The surface this nanobody covers is built mostly from β-strands, with exposed hydrophobic side chains alongside acidic ones, a short loop and a stretch of helix. It belongs to a DUF6898 domain-containing protein from Alphaproteobacteria.

Target sequence: MATRGDDGVIFEFVSIGAYVKVSAIDPVTGVEASIVGDPLSGEMTLRRTALRKLQFVLDKKKGGRP

Starting nanobody (VHH): QLQLVESGGGLVQPGGSLRLSCEASGFKSTSAYWAWYRQAPGKQRELVAFIFSTGSTYYADSVKGRFTISRDNAKNTVYLQMNSLRPEDTAIYYCAKFVKRTEGYSRIYWGKGTPVTVSS

The two are predicted to dock like this:
């Protein structure tokens, strides 16, 4: 299942046993990150966690360049 | 010699259908994301549909229920089935392939675009 956040980031939620893998990708730059989380944490929490990791990857690659 | 070649665009009446195709050549990766974008004259390019390597799909609200992205991994091809076309769907449509390079990065390859005109 894939959705798009307010900043244009595309999220994919994939069930893996008792967990969910959440992938976030910026369709403008091609930068992506993923996390594994507890589905009971809720979609918004999982989305925010994946987005935070994506922002970290963006910052690491270019010092904050989006 | 990495290439994306779109086809299937053209002129169509409102309410009609078109199927766009985009064949990738020179790529060895089978784990790729694909997308269709469009750009109307005087407007910013917008994401229309996205498909993950798992088959999960995303659609812009303006096309949801009317457009379907699909792919054929054996042919290294992505499709966009466009139904119930409206004049506001008039744009140049671009396919894109996201090819994973390193952790946290995909390189985006773009097609040249195929024009779609919806008018009576």
């Amino acid at each position: 299942m894939a959705t798009r956040g307010d900043d244009g980031v595309i999220f994919e939620f994939v069930s893996i046993g008792a967990y969910v893998k959440v992938s976030a990708i910026d369709p403008v730059t091609g930068v992506e990150a993923s996390i594994v989380g507890d589905p009971l944490s809720g979609e918004m929490t999982l989305r925010r966690t994946a987005l935070r990791k994506l922002q970290f990857v963006l910052d690491k690659k270019k010092g904050g360049r989006p | 010699q990495l290439q994306l070649v779109e086809s299937g665009g053209g002129l169509v009446q409102p309410g009609g259908s078109l199927r766009l195709s985009c064949e990738a050549s020179g790529f060895k990766s089978t784990s790729a994301y694909w997308a269709w974008y469009r750009q109307a004259p005087g407007k910013q390019r917008e994401l229309v549909a996205f498909i993950f390597s798992t088959g999960s799909t995303y659609y812009a609200d303006s096309v949801k229920g009317r457009f379907t992205i699909s792919r054929d991994n054996a042919k290294n091809t992505v499709y966009l089935q466009m139904n119930s076309l409206r004049p506001e769907d008039t744009a140049i449509y671009y396919c894109a392939k996201f090819v994973k390079r390193t952790e946290g990065y995909s390189r985006i390859y773009w097609g040249k675009g195929t024009p779609v005109t919806v008018s009576s």

All structures and binding effects here are predicted by computer, not measured in a laboratory. Residues are numbered sequentially along each chain, without an antibody numbering scheme.

In the starting model, the binder's CDR2 lies over the target's N-terminal region and its I10, E12 and I25. CDR3 follows the target from I25 to E32 and reaches K61 in the helix, while CDR1 and the framework add further contacts. Each variant makes one change to the parent sequence, meaning the best design so far, and is compared with it.

## Variant 1: Y105H

The predicted binding call for Y105H is no change. In CDR3, the binder's Y105 rests against target K61. Histidine keeps that contact, adds one with target V31 and forms a hydrogen bond to the backbone of target T29. These additions bring no clear advantage, so the parent sequence keeps Y105.

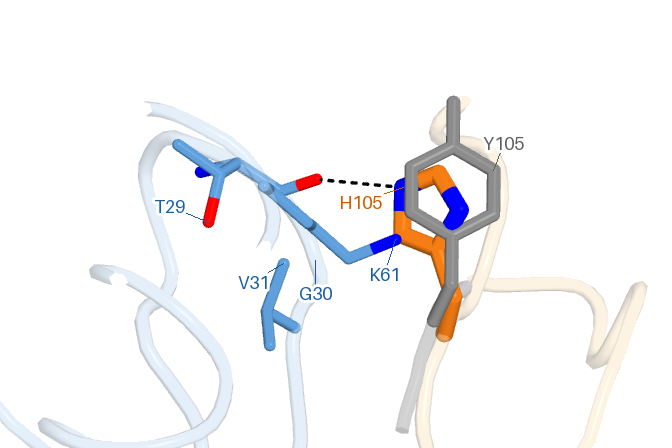
Y105H with target T29, G30, V31 and K61, showing the old side chain in gray, the new one in orange and the target's residues in blue. The close-ups each come from a single predicted structure, whose polar contacts are dashed; the description keeps to bonds found in a majority of the models.

## Variant 2: G104T

With G104T, predicted binding improves. The binder's G104, in CDR3, makes a backbone-to-backbone hydrogen bond with target E32. Threonine preserves it and adds a side chain that leans on V57 in the target's helix. That packing may explain the gain, and a β-branched residue may also hold an extended backbone more steadily than flexible glycine. G104T is carried forward.

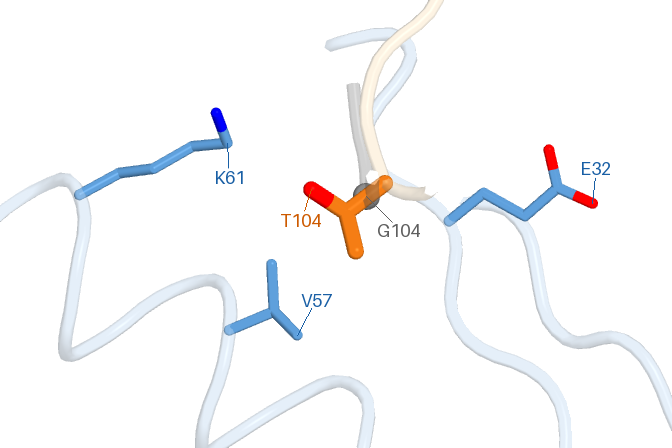
G104T with target E32, V57 and K61.

## Variant 3: T57D

Engineered into the parent sequence, T57D is predicted to preserve binding. The binder's T57, in CDR2, only grazes target A2, and aspartate does the same. Nearby, binder F52 picks up a contact with target F11, to no evident benefit. A negative charge seems tolerated at this edge of the interface, but the change is not kept.

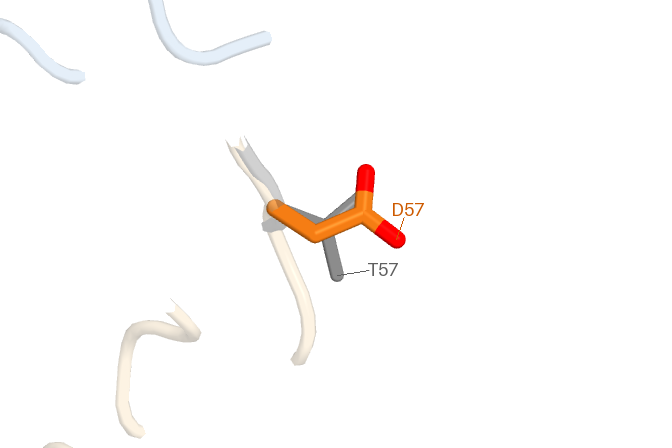
T57D, with no target residue near enough to be drawn.

## Variant 4: T57A

If T57A goes ahead, the parent sequence is expected to be outperformed. Alanine, like threonine, hardly reaches target A2. The differences appear elsewhere in CDR2, where binder F50 now meets target I10 and binder F52 meets target F11.

A smaller residue may let these rings settle more closely on the target. The F11 contact also appears with aspartate, so it is unlikely to explain the gain alone. T57A joins G104T in the parent sequence.

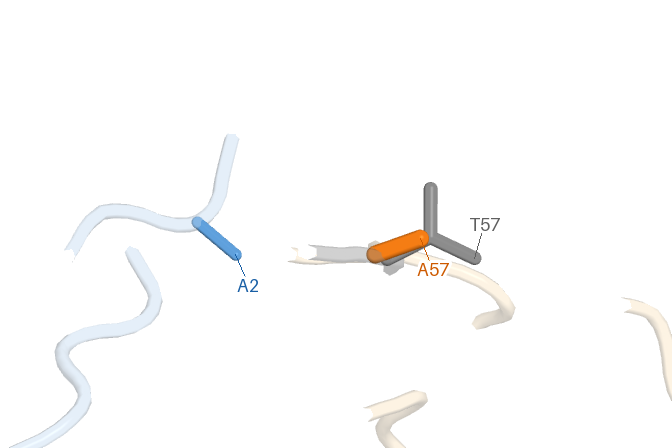
T57A with target A2.

## Variant 5: F52R

The computed binding call for F52R is a large loss. The binder's F52, in CDR2, spreads its ring across target A2, I10, F11, E12 and I25. With arginine there, the complex cannot be modelled reliably, so there are no new contacts to interpret. A flexible, charged side chain probably suits this largely hydrophobic patch poorly, even with target E12 nearby. F52 stays.

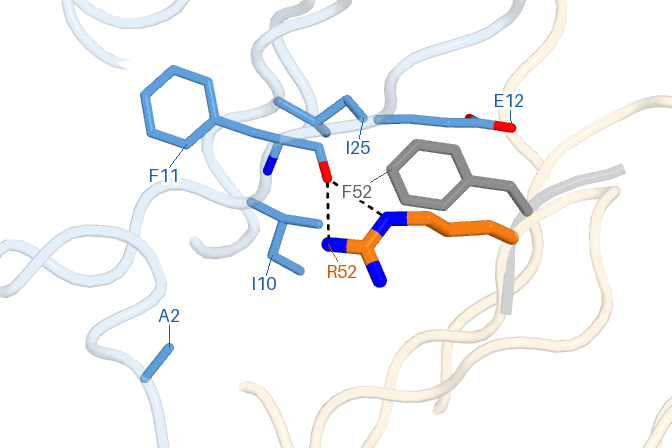
F52R with target A2, I10, F11, E12 and I25.

## Variant 6: F98M

In the case of F98M, predicted binding suffers badly. The binder's F98, in CDR3, lies against target I25, P27 and G30. Methionine keeps P27 and G30 but loses I25. Elsewhere, binder F52 parts from target F11, while binder Y105 gains contact with target K61.

Methionine is also hydrophobic, so the loss suggests that shape matters: a broad, rigid ring may span the strand and loop in a way that a thin chain cannot. The parent sequence retains F98.

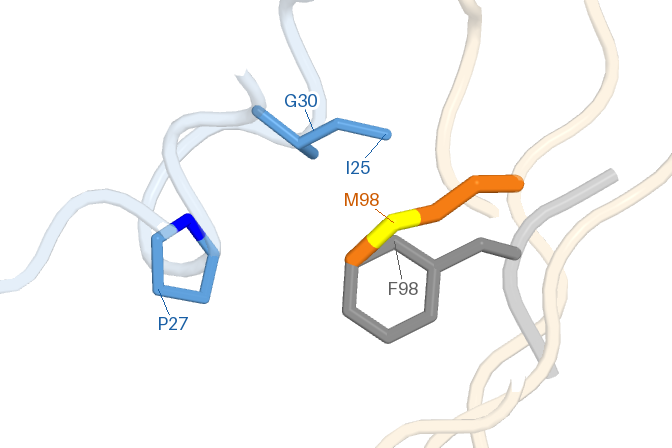
F98M with target I25, P27 and G30.

## Variant 7: T104D

Built into the parent sequence, T104D loosens predicted binding. Aspartate keeps both the backbone hydrogen bond to target E32 and the contact with target V57, and it adds a salt bridge to target K61. These contacts do not explain the loss. One possibility is that drawing a carboxylate out of water, close to the acidic E32, costs more than the salt bridge returns. T104 remains.

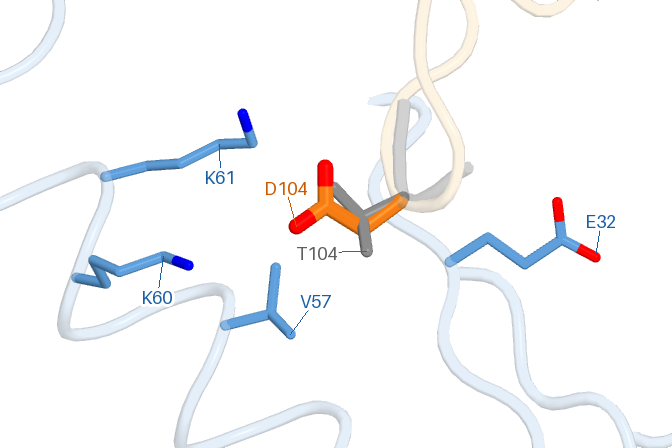
T104D with target E32, V57, K60 and K61.

## Variant 8: S106R

If S106R is made, the variant is predicted to outperform the parent sequence. The binder's S106, in CDR3, forms a backbone-to-backbone hydrogen bond with target G30. Arginine keeps this bond, lays its long side chain against target E32 and forms a salt bridge with it. Binder Y33 loses its own packing against E32, but the new pairing appears to more than compensate. S106R is carried forward with T57A and G104T.

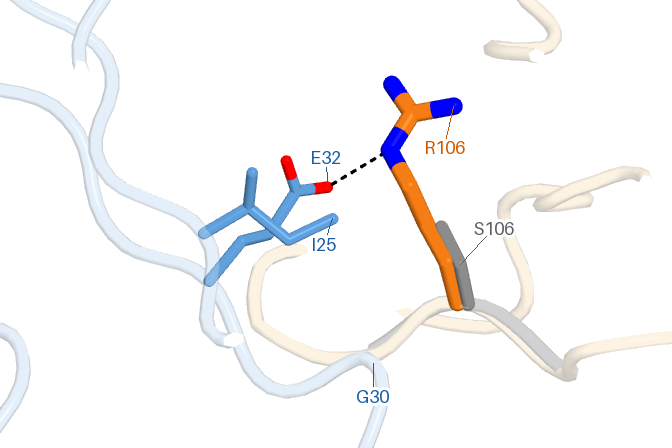
S106R with target I25, G30 and E32.

## Variant 9: R106L

For R106L, the predicted binding call is a loss. Leucine holds the backbone bond to target G30 and sits against target I25, G30 and E32, and binder Y33 returns to E32. However, it cannot replace arginine's salt bridge. Extra nonpolar contact seems a poor trade for a polar partner to the glutamate, and R106 stays.

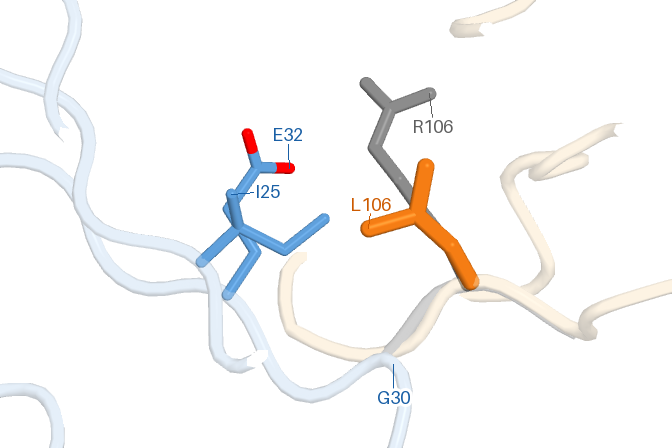
R106L with target I25, G30 and E32.

## Variant 10: F50V

With F50V, modelled binding suffers. The binder's F50, in CDR2, covers target I10 and I25, whereas valine makes no lasting contact with the target. Its neighbours are affected too: binder F52 loses target F11, and binder T54 no longer presses against target E12. Valine is probably too short to reach the isoleucines or to support the rest of CDR2. The change is dropped.

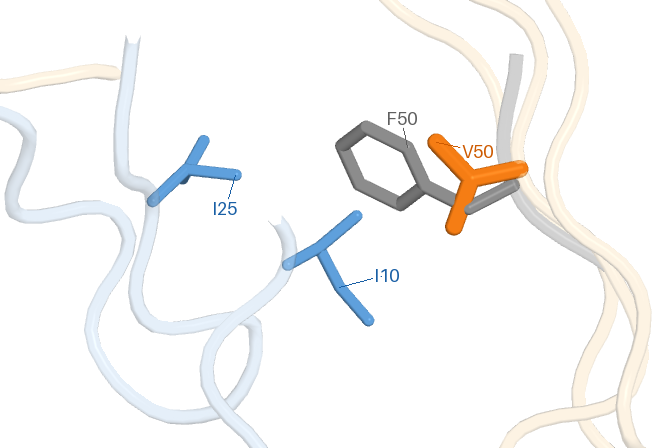
F50V with target I10 and I25.

## Variant 11: Y105S

Introduced into the parent sequence, Y105S is expected to preserve binding. In this parent, the binder's Y105 only skims target T29, G30, V31, E32 and K61, and serine brushes all of these except T29. That so large a ring can go with little effect suggests it contributes little. With nothing gained, Y105 is retained.

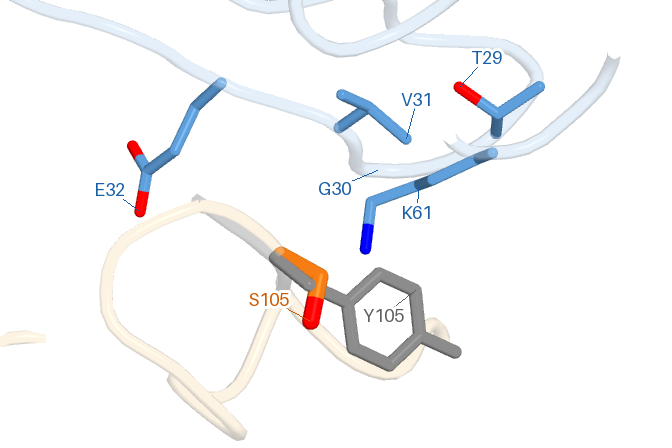
Y105S with target T29, G30, V31, E32 and K61.

## Variant 12: R106Y

If R106Y goes ahead, the parent sequence is predicted to be matched as a binder. Tyrosine keeps the backbone bond to target G30, lies against target I25, G30 and E32, and offers E32 a hydrogen bond in place of the salt bridge. Binder Y33 regains its packing against E32, while binder K100 loses its salt bridge to that residue.

Tyrosine touches the same target residues as leucine, so its hydrogen bond may be why it holds level with arginine. A positive charge is apparently not essential here. R106 stays in the parent sequence.

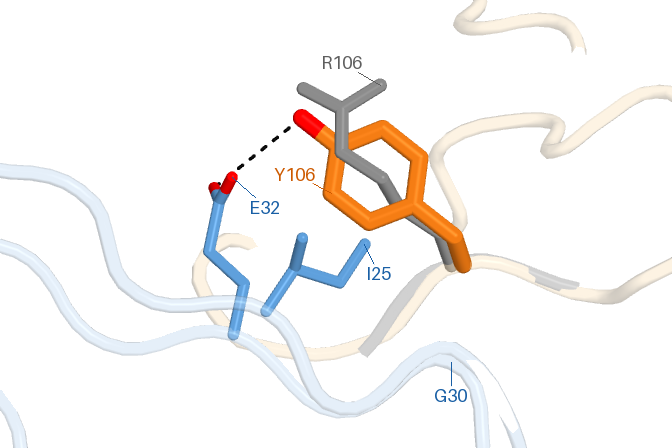
R106Y with target I25, G30 and E32.

## Variant 13: F52V

The modelled binding call for F52V is a heavy loss. Valine still reaches target A2 and E12 but gives up I10, F11 and I25, the hydrophobic part of the ring's footprint. Binder L47 also loses target I10, and target E12 loses its packing with binder T54 and its hydrogen bond with binder S56.

New contacts form from binder Y33, F50 and S56 to target E12, P27 and M1 respectively, but they do not make up the difference. Together with F52R, this suggests that the position needs both bulk and hydrophobicity. F52 is kept.

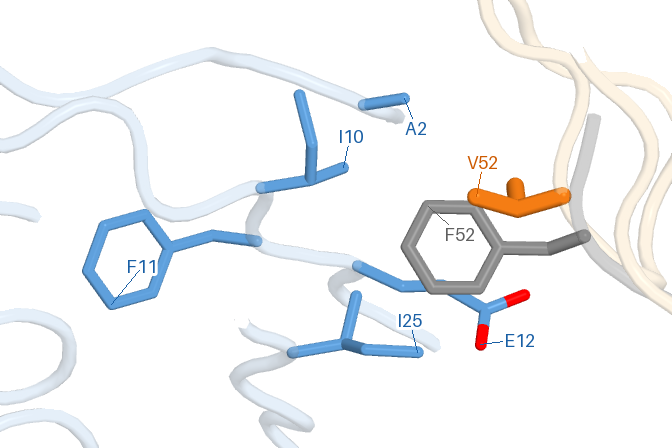
F52V with target A2, I10, F11, E12 and I25.

## Variant 14: R106K

On the matter of R106K, predicted binding suffers. Lysine retains the backbone bond to target G30 and the salt bridge to target E32, but it rests against target I25 instead of E32. Binder K100 also loses its salt bridge to E32.

Charge alone therefore seems insufficient. Arginine and tyrosine each pack against E32 and make a polar bond to it, whereas leucine and lysine do only one of these and serine does neither. The parent sequence keeps R106.

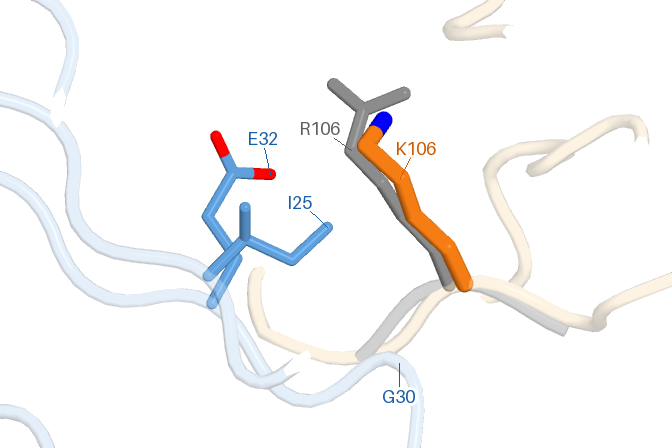
R106K with target I25, G30 and E32.

## Variant 15: Y105T

Placed in the parent sequence, Y105T preserves computed binding. Threonine settles against target K61, which the tyrosine only brushes. Histidine, serine and threonine all perform about as well as tyrosine, suggesting that this side chain has little influence on the interface. The change is not adopted.

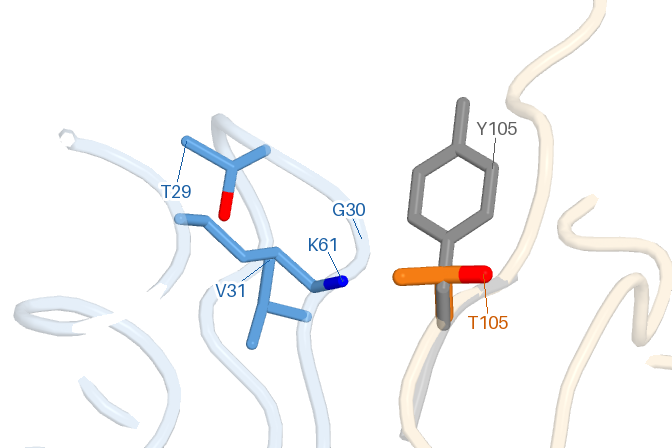
Y105T with target T29, G30, V31 and K61.

## Variant 16: E103P

If E103P is made, the variant is expected to match the parent sequence. The binder's E103, in CDR3, has only a glancing contact with target E32, as does proline. Removing the charge and restricting the backbone seem to have little net effect at this peripheral position, and E103 stays.

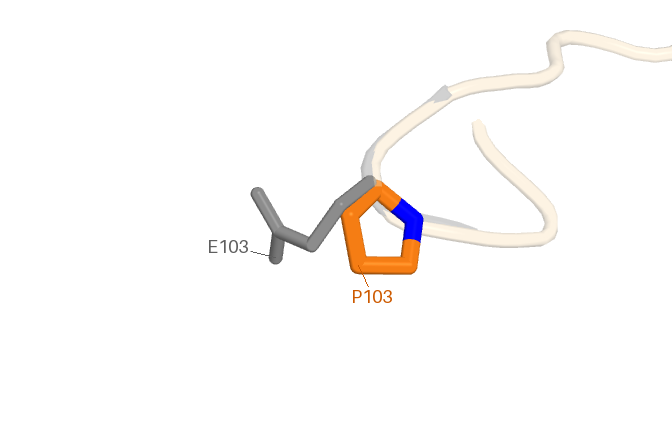
E103P, with no target residue close enough to be shown.

## The resulting design

The best design overall carries T57A, G104T and S106R. It is predicted to bind far better than the starting nanobody, and its interface is modelled with confidence.

Final sequence: QLQLVESGGGLVQPGGSLRLSCEASGFKSTSAYWAWYRQAPGKQRELVAFIFSTGSAYYADSVKGRFTISRDNAKNTVYLQMNSLRPEDTAIYYCAKFVKRTETYRRIYWGKGTPVTVSS

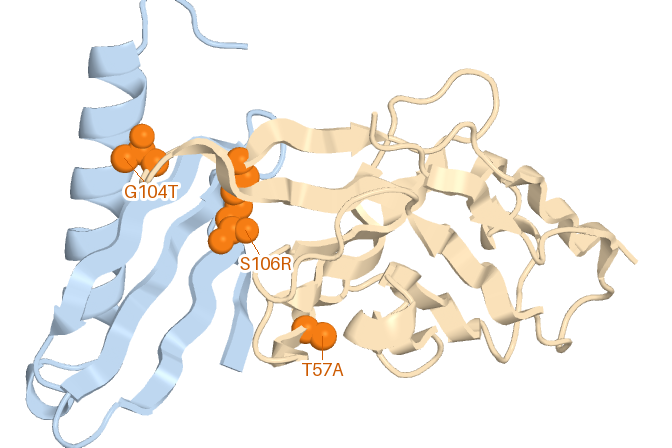
The whole final complex, with the target in pale blue, the binder in pale orange and the side chains that differ from the start as orange spheres.

## What this target wants from a binder

The predictions favor aromatic rings over the hydrophobic surface around target I10, I25 and P27. Binder F50, F52 and F98 provide them, and every replacement tried lowers predicted binding, most sharply at 52 and 98. Around this core, binder T54 and S56 form hydrogen bonds to target E12, K100 pairs with target E32, and Y37 bonds to the backbone of target P27. Binder Y33, L47, Y58 and I108 add packing, though no variant tests any of these surrounding positions.

Along CDR3, the models favor backbone hydrogen bonds from binder 104 and 106 to target E32 and G30, reinforced by suitable side chains. At 104 the preferred residue is threonine, which in the final model touches target V57 and forms a hydrogen bond to target K61. At 106 it is arginine or tyrosine, each able to lie against target E32 and bond to it. Alanine is favored at binder 57, probably through its effect on neighbours, while binder 103 and 105 tolerate the changes tried.

The predictions argue against valine at binder 50 or 52, arginine at 52, methionine at 98 and aspartate at 104, and against a side chain at 106 that offers target E32 only charge or only packing.